Target sequence, a DUF6894 domain-containing protein: MPRFFFHIRTRDGQLLKDPEGQECANLQVVEDDAMASAKEILAEGLLAGKPLLTGNSFEIFDERDVLVLEFPFSRAAEKPGARP

Starting antibody Fv, VH and VL: VH: EVQLVQSGAEVKKPGESLKISCKGSGYIFFARGIGWVRQMPGKGLEWMGIIGMLDNDARYSPSFQGQVTISADKSITTAYLQWSSLKASDTAMYYCARLPLLQGVGRAYWGQGTLVTVSS VL: DIVMTQTPLSSPVTLGQPASISCRSSQSLVNSDGDTTLSWLQQRPGQPPRLLIYKVSNRASGVPDRFSGSGAGTDFTLKISRVEAEDVGVYYCMQLLEQTFTFGGGTKVEIK

Predicted structure:
Amino acid sequence: MPRFFFHIRTRDGQLLKDPEGQECANLQVVEDDAMASAKEILAEGLLAGKPLLTGNSFEIFDERDVLVLEFPFSRAAEKPGARP
Amino acid sequence: EVQLVQSGAEVKKPGESLKISCKGSGYIFFARGIGWVRQMPGKGLEWMGIIGMLDNDARYSPSFQGQVTISADKSITTAYLQWSSLKASDTAMYYCARLPLLQGVGRAYWGQGTLVTVSS
Amino acid sequence: DIVMTQTPLSSPVTLGQPASISCRSSQSLVNSDGDTTLSWLQQRPGQPPRLLIYKVSNRASGVPDRFSGSGAGTDFTLKISRVEAEDVGVYYCMQLLEQTFTFGGGTKVEIK
Repeated sequence: MPRFFFHIRTRDGQLLKDPEGQECANLQVVEDDAMASAKEILAEGLLAGKPLLTGNSFEIFDERDVLVLEFPFSRAAEKPGARP
Repeated sequence: EVQLVQSGAEVKKPGESLKISCKGSGYIFFARGIGWVRQMPGKGLEWMGIIGMLDNDARYSPSFQGQVTISADKSITTAYLQWSSLKASDTAMYYCARLPLLQGVGRAYWGQGTLVTVSS
Repeated sequence: DIVMTQTPLSSPVTLGQPASISCRSSQSLVNSDGDTTLSWLQQRPGQPPRLLIYKVSNRASGVPDRFSGSGAGTDFTLKISRVEAEDVGVYYCMQLLEQTFTFGGGTKVEIK
């Protein structure tokens, strides 16, 4: 199964590398995992009393070190689908 | 699958230093907080503190402030708990954990525990 | 500096009978979002703790429906409707408010 590395680009331009990576069947799974992870990071930041981390993004690379997805954390701060 | 794997049991003497580890895998580890919990023999659970991996900021419960150091090495997805000078009263089981915070997800992950014995 | 007080300290129970564990906090556990951050943990002998209940009354994944949580403000209860042999262990309430976690002292459930 392909392995993808979920690096974090901080708002000040630093790249925090993912040393382990994750196996994902396809890019849809990669995007779903990025959304779920970003939501948890943002929630943890609020709990810890830190500013919102929405200025950060994932930069996701394959095993050949090719960027395959850029995922801004701000997408995870948007409201999920509306409820009546 | 998410796993937290801790270093093995330790037998130490008072005054010695110690650093125990908790390695996370199976998720984006360095973006998540890892907490430490002490359980003295026959006693209950005590929260020691947490390290936020993204900001590398450790926060301690008041009764552990200045008593231990919580740190992390993001390059190997590992959190650490360390003492500069052990006391016999540090004899306990130590767990690392990622607990459900504000997400409302009801999932918690615990390490298997590291038994630390400090005796003459 | 929130204190969590559990009663009883020990709860010997006949198999198949209910058990009830109380947890009282020294202050309200309602956070700024209106959520009540009270959880229950189970620790079986020789094992790490596991999450049973979060946000007062929500069962964690894989927890049998004989476990239920209730309460509001400062007073909370964990109930086991029919105690089984595998329910032996120590139960802890746990709070998270603001940036701290606090555990109750624990309640030992045992079969008599």

The site has two parts. A helical stretch of the target presents Ser37, Lys39 and the acidic Glu40 and Glu44 among the nonpolar Ile41, Leu47 and Ala48, with Lys50 in the loop that follows. Beside it lie the target's hydrophobic strand residues Phe6, Ile8, Leu16 and Phe58 and a polar loop running from Lys17 to Gln22. Residues are numbered sequentially along each chain, not by an antibody scheme. All structures and effects on binding here are computed predictions, not laboratory measurements.

The first mutant carries VH G33S, in CDR-H1. The starting design cannot be placed reliably on the target, so Gly33 has no contacts to compare. Predicted binding is stronger, and this mutant becomes the current lead. Ser33 rests against target Glu44 and forms a backbone hydrogen bond with it. Glycine could make that bond too, so the benefit may come from serine restricting the loop's flexibility while adding a small contact surface.

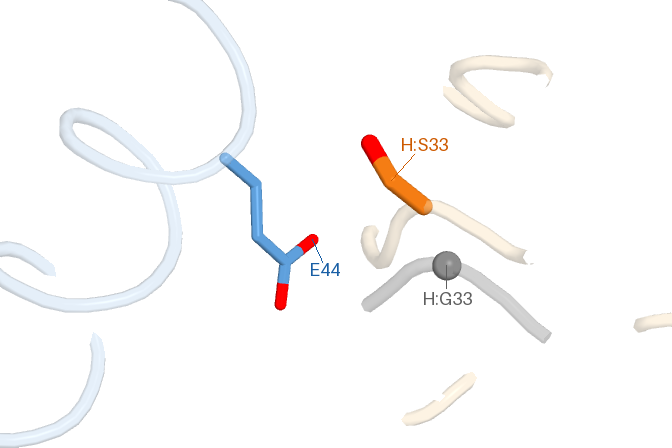
VH G33S beside target Glu44, with the old residue in gray, the new one in orange and the target in blue. Dashes in these pictures mark polar contacts in a single prediction; the text goes by what most predictions agree on, which may be fewer bonds.

Next is VH A31L/I50L. Ala31 in CDR-H1 lies against target Ile41, while Ile50 in CDR-H2 has no consistent contact with the target. Predicted binding is weaker, and both replacements are dropped. The complex no longer has a dependable modelled arrangement. Leucine may be too large for the space Ala31 occupies, but the change at VH position 50 could also disturb the antibody's own packing.

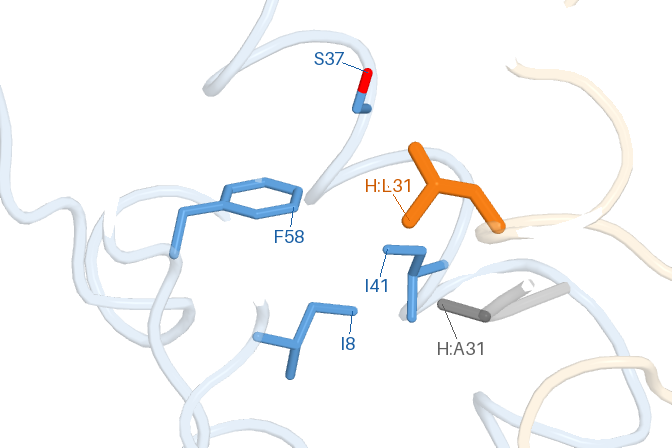
VH A31L with target Ile8, Ser37, Ile41 and Phe58.

VL D33N removes a negative charge from CDR-L1, where Asp33 makes no lasting contact with the target. Predicted binding is essentially unchanged, so the current lead stays. Asn33 finds no partner either, which suggests that this charge contributes little.

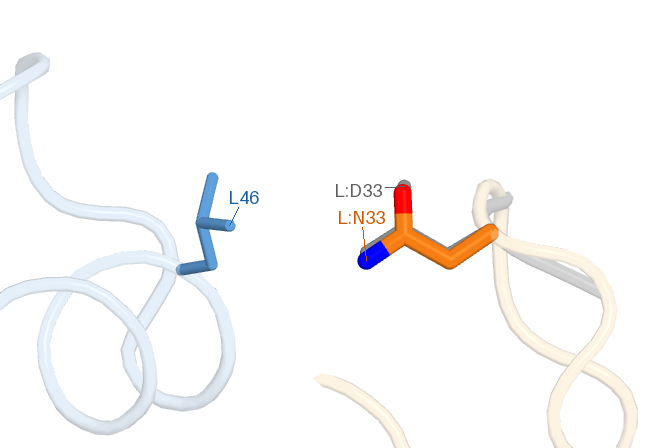
VL D33N near target Leu46, with the old binder superimposed on the new pose.

In CDR-H3, VH L99N puts a polar amide in place of a leucine that does not consistently reach the target. Predicted binding stays about level, and the replacement is not kept. Asn99 touches target Glu44 and hydrogen bonds to it, and VH Arg107 gains a salt bridge with target Glu40. Polar groups must give up water to pair at an interface, and that cost may cancel what these bonds provide.

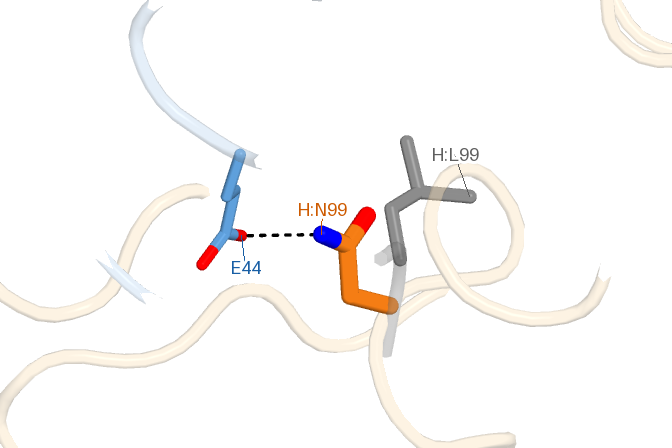
VH L99N and target Glu44.

The mutant VH Y27S/R59Y alters two loops. Tyr27 in CDR-H1 only grazes target Glu20 and Gln22, while Arg59 in CDR-H2 leans on target Ala48 and hydrogen bonds to its backbone. Predicted binding is much the same, and neither replacement is carried forward. Ser27 brushes target Gln22 and Ser37, and Tyr59 lies against target Ala48 and Lys50. The ring's contact may compensate for the lost hydrogen bond, although opposing effects at the two positions cannot be excluded.

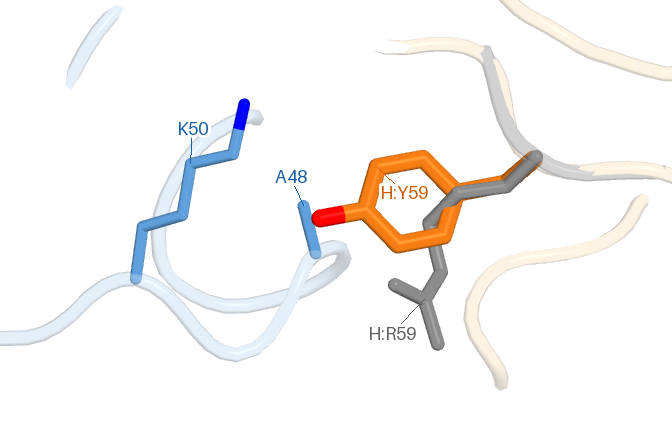
VH R59Y with target Ala48 and Lys50, the old binder overlaid on the new pose.

VL D33E keeps the charge of Asp33, which has no regular partner on the target, and extends its reach by one carbon. There is no real change in predicted binding, so aspartate stays. Glu33 does form a salt bridge with target Arg83. That arginine is next to the end of the target chain, where an ion pair is probably too exposed and mobile to add much.

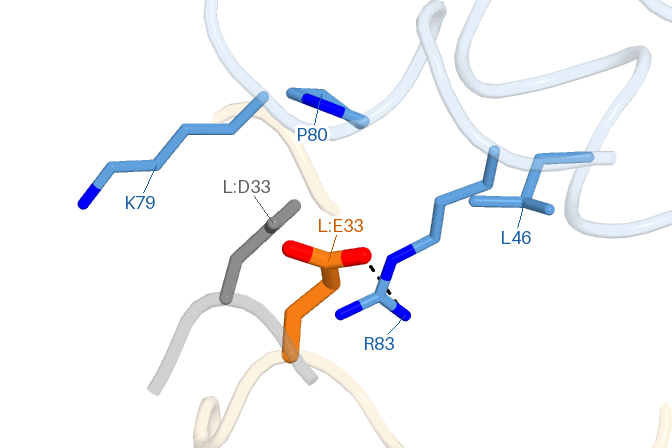
VL D33E with target Leu46, Lys79, Pro80 and Arg83.

VH F30Y/R59E adds a hydroxyl in CDR-H1 and reverses a charge in CDR-H2. Phe30 lies across target Ile8, Leu16, Lys17, Asp18 and Pro19, and Arg59 has its contact and hydrogen bond with target Ala48. Predicted binding is about unchanged, and the current lead stands. Tyr30 keeps the same neighbours and adds a hydrogen bond to the backbone of target Phe6. Glu59 only skims target Ala48, while VL Leu96 comes against target Leu47. A gain at one position may offset a loss at the other, or both effects may be small.

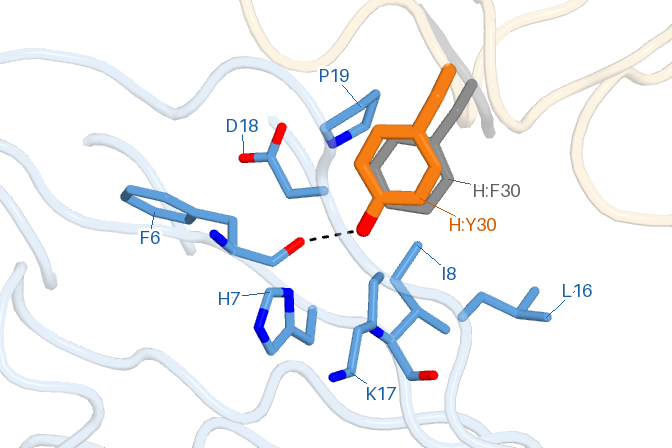
VH F30Y among target Phe6, Ile8 and Leu16 through Pro19.

VH G52F places an aromatic ring in CDR-H2, where Gly52 makes only glancing contact with target Lys50. Predicted binding improves, and Phe52 joins Ser33 in the current lead. The ring settles against target Ala48 and Lys50. Elsewhere, VH Tyr27 gains a backbone hydrogen bond to target Gln22, and VH Arg59 ends up near the like charge of target Lys50. The likely benefit is that phenylalanine fills vacant space, covering the alanine methyl and the hydrocarbon part of the lysine.

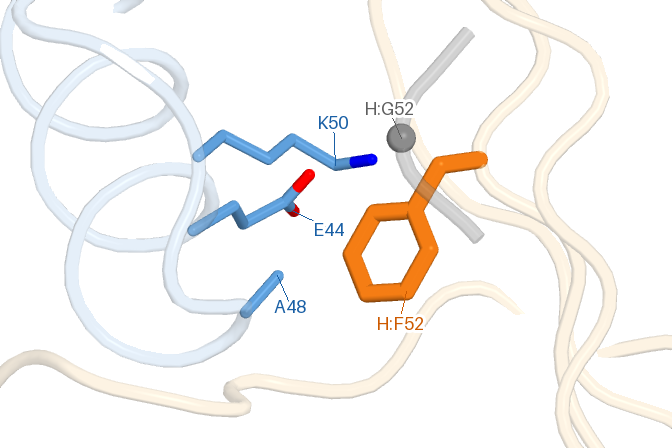
VH G52F with target Glu44, Ala48 and Lys50.

In the same loop, VH D55E lengthens an aspartate that forms a salt bridge with target Lys50. Predicted binding holds about steady, and Asp55 is retained. Glu55 touches target Ala48 and Lys50 without forming the bridge. VH Tyr27 loses its bond to target Gln22, and VH Leu102 shifts from target Leu47 to Glu40. This looks like an exchange of interactions of similar worth.

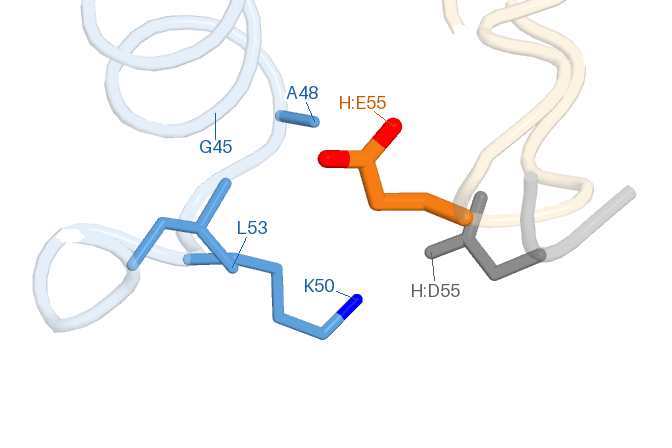
VH D55E with target Gly45, Ala48, Lys50 and Leu53.

VH L101F/VL T37M changes both chains. VH Leu101 in CDR-H3 sits against target Glu44, while VL Thr37 in CDR-L1 has no persistent target contact. The pair gives stronger predicted binding, and both replacements enter the current lead. VH Phe101 spans target Glu44 and Leu47, and VH Leu102 moves from target Leu47 to Lys39 and Glu40. VL Met37 still does not engage the target. Broader coverage of the helix by the ring is a plausible cause, but methionine could help by supporting the loops, and neither is tested alone.

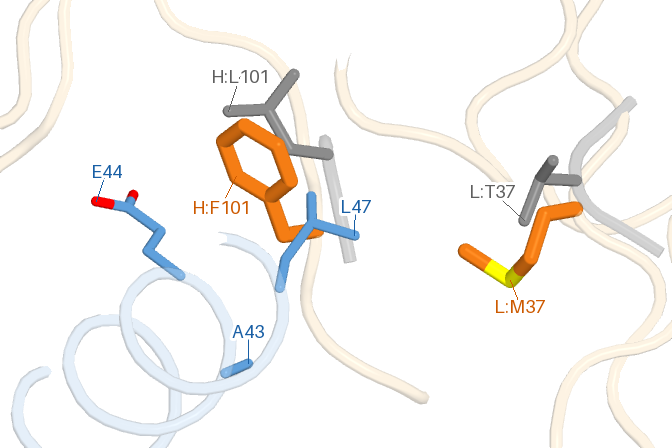
VH L101F/VL T37M with target Ala43, Glu44 and Leu47.

VH F30N/S33Y removes one ring from CDR-H1 and introduces another. Phe30 covers target Ile8 and Leu16 through Pro19, and Ser33 now hydrogen bonds to target Glu44 through both backbone and side chain. Predicted binding is greatly reduced, and the mutant is discarded. Asn30 retains only a faint contact with target Lys17, and Tyr33 touches target Glu44 with neither hydrogen bond. VH Arg98 gains a salt bridge to that glutamate, but VH Arg59 loses contact with target Ala48, as does VH Leu102 with target Lys39. Uncovering the hydrophobic patch and crowding the serine's position could each be costly, and their shares cannot be separated.

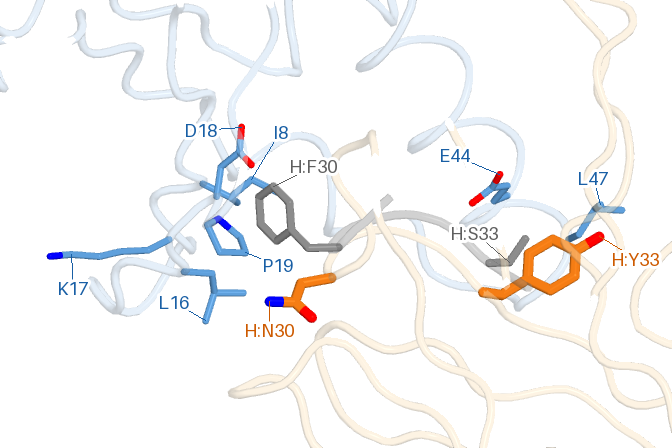
VH F30N/S33Y with target Ile8, Leu16 through Pro19, Glu44 and Leu47.

VL D33A trims away a carboxylate that, in the current lead, pairs with target Lys79. Predicted binding is effectively unchanged, and the replacement is not adopted. Ala33 has no stable target contact. As with asparagine and glutamate here, the result suggests that salt bridges from this position to the target's tail are dispensable.

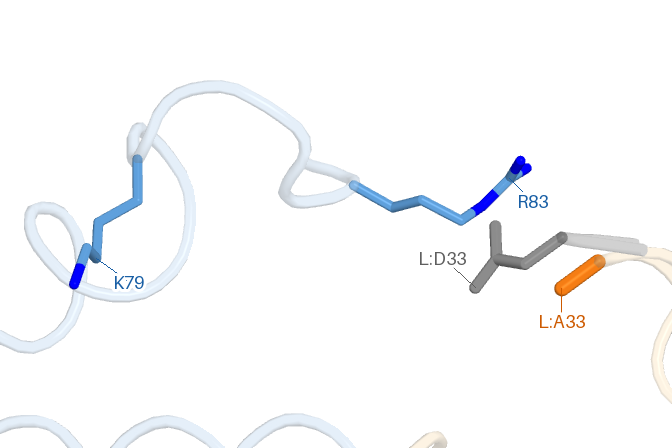
VL D33A with target Lys79 and Arg83.

VH L102F enlarges a CDR-H3 residue that rests on target Lys39 and Glu40. Predicted binding remains similar, so leucine stays. Phe102 keeps both contacts and also reaches target Ala43. This largely charged surface may offer little reward for extra hydrophobic bulk.

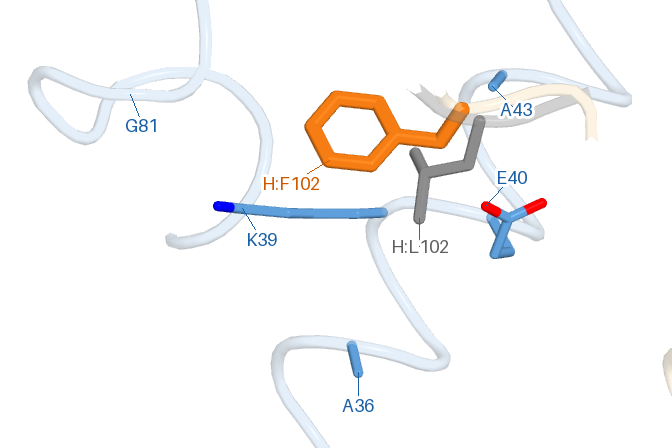
VH L102F with target Ala36, Lys39, Glu40, Ala43 and Gly81.

VH F30I swaps the ring lying on target Ile8 and Leu16 through Pro19 for a smaller, branched side chain. Predicted binding is much stronger, and this mutant becomes the current lead. Ile30 keeps target Ile8, Leu16, Lys17 and Asp18 as neighbours but gives up Pro19, so the contacts alone do not explain the gain. Isoleucine may fit the patch with less strain than an aromatic ring while preserving the nonpolar character that asparagine lacks.

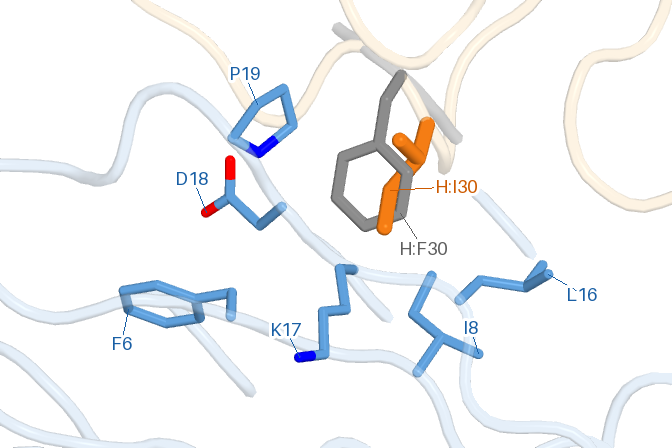
VH F30I among target Phe6, Ile8 and Leu16 through Pro19.

In CDR-L3, VL Q99Y replaces a glutamine that has no sustained contact with the target. Predicted binding is about the same, and the current lead is kept. Tyr99 does not engage the target either, which probably accounts for the lack of effect.

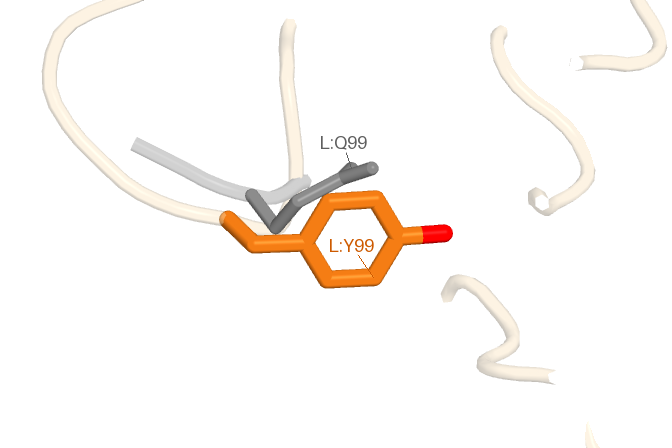
VL Q99Y, with no target residue near enough to be drawn.

VH R32H/VL Q99Y combines that tyrosine with a replacement in CDR-H1. VH Arg32 lies against target Glu40 and forms salt bridges with both Glu40 and Glu44, while VL Gln99 is unengaged. Predicted binding is improved, and both replacements are kept. His32 touches target Ser37 and Glu40 and hydrogen bonds to the serine, and Tyr99 now reaches target Leu47 and Ala48. VH Arg98 picks up a salt bridge to target Glu40. Meanwhile, VH Ser33 loses its backbone bond to target Glu44, VH Leu54 leaves target Leu53, and VH Phe101 leaves target Leu47. Since the tyrosine alone is neutral, histidine appears necessary for the gain, perhaps by allowing a shift that brings VL onto the helix. Whether histidine would suffice alone is untested.

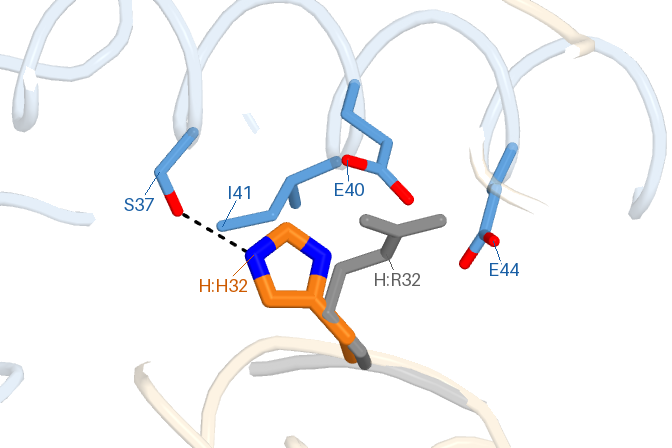
VH R32H with target Ser37, Glu40, Ile41 and Glu44.

This last mutant is the best design overall, with a confidently modelled interface and far stronger predicted binding than the start. It carries VH F30I/R32H/G33S/G52F/L101F and VL T37M/Q99Y.

Final sequence: VH: EVQLVQSGAEVKKPGESLKISCKGSGYIFIAHSIGWVRQMPGKGLEWMGIIFMLDNDARYSPSFQGQVTISADKSITTAYLQWSSLKASDTAMYYCARLPFLQGVGRAYWGQGTLVTVSS VL: DIVMTQTPLSSPVTLGQPASISCRSSQSLVNSDGDTMLSWLQQRPGQPPRLLIYKVSNRASGVPDRFSGSGAGTDFTLKISRVEAEDVGVYYCMQLLEYTFTFGGGTKVEIK

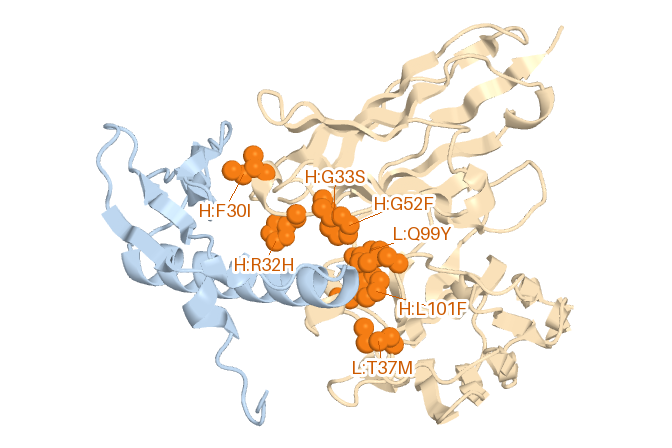
The whole final complex, with the target in pale blue, the binder in pale orange and side chains that differ from the start as orange spheres.

The predictions favor a binder that covers the target's nonpolar patches with side chains of suitable size. On the strand side, VH Ile28 meets target Phe6 and Phe58, VH Leu54 meets target Ile8, and VH position 30 does best with isoleucine against target Ile8 and Leu16. At the end of the helix, they favor an aromatic ring at VH position 52 over target Ala48 and Lys50. VH Asp55 and Asp57 pair with that lysine, while VH Leu102, VL Tyr99 and VL Phe101 gather around target Leu47. VH Phe101 and VL Met37 are supported only as a pair.

Along the middle of the helix, the favored residues are compact: VH Ala31 against target Ile41, VH Ser33 bonded to target Glu44, and VH His32 bonded to target Ser37 when accompanied by VL Tyr99, with VH Arg98 balancing target Glu40. The predictions caution against bulk at VH positions 31 and 33 and a small polar residue at VH position 30, although each warning comes from a double mutant. Extra hydrogen bonds and peripheral salt bridges bring little predicted benefit by themselves, so close fit in CDR-H1 and CDR-H2 appears to matter most.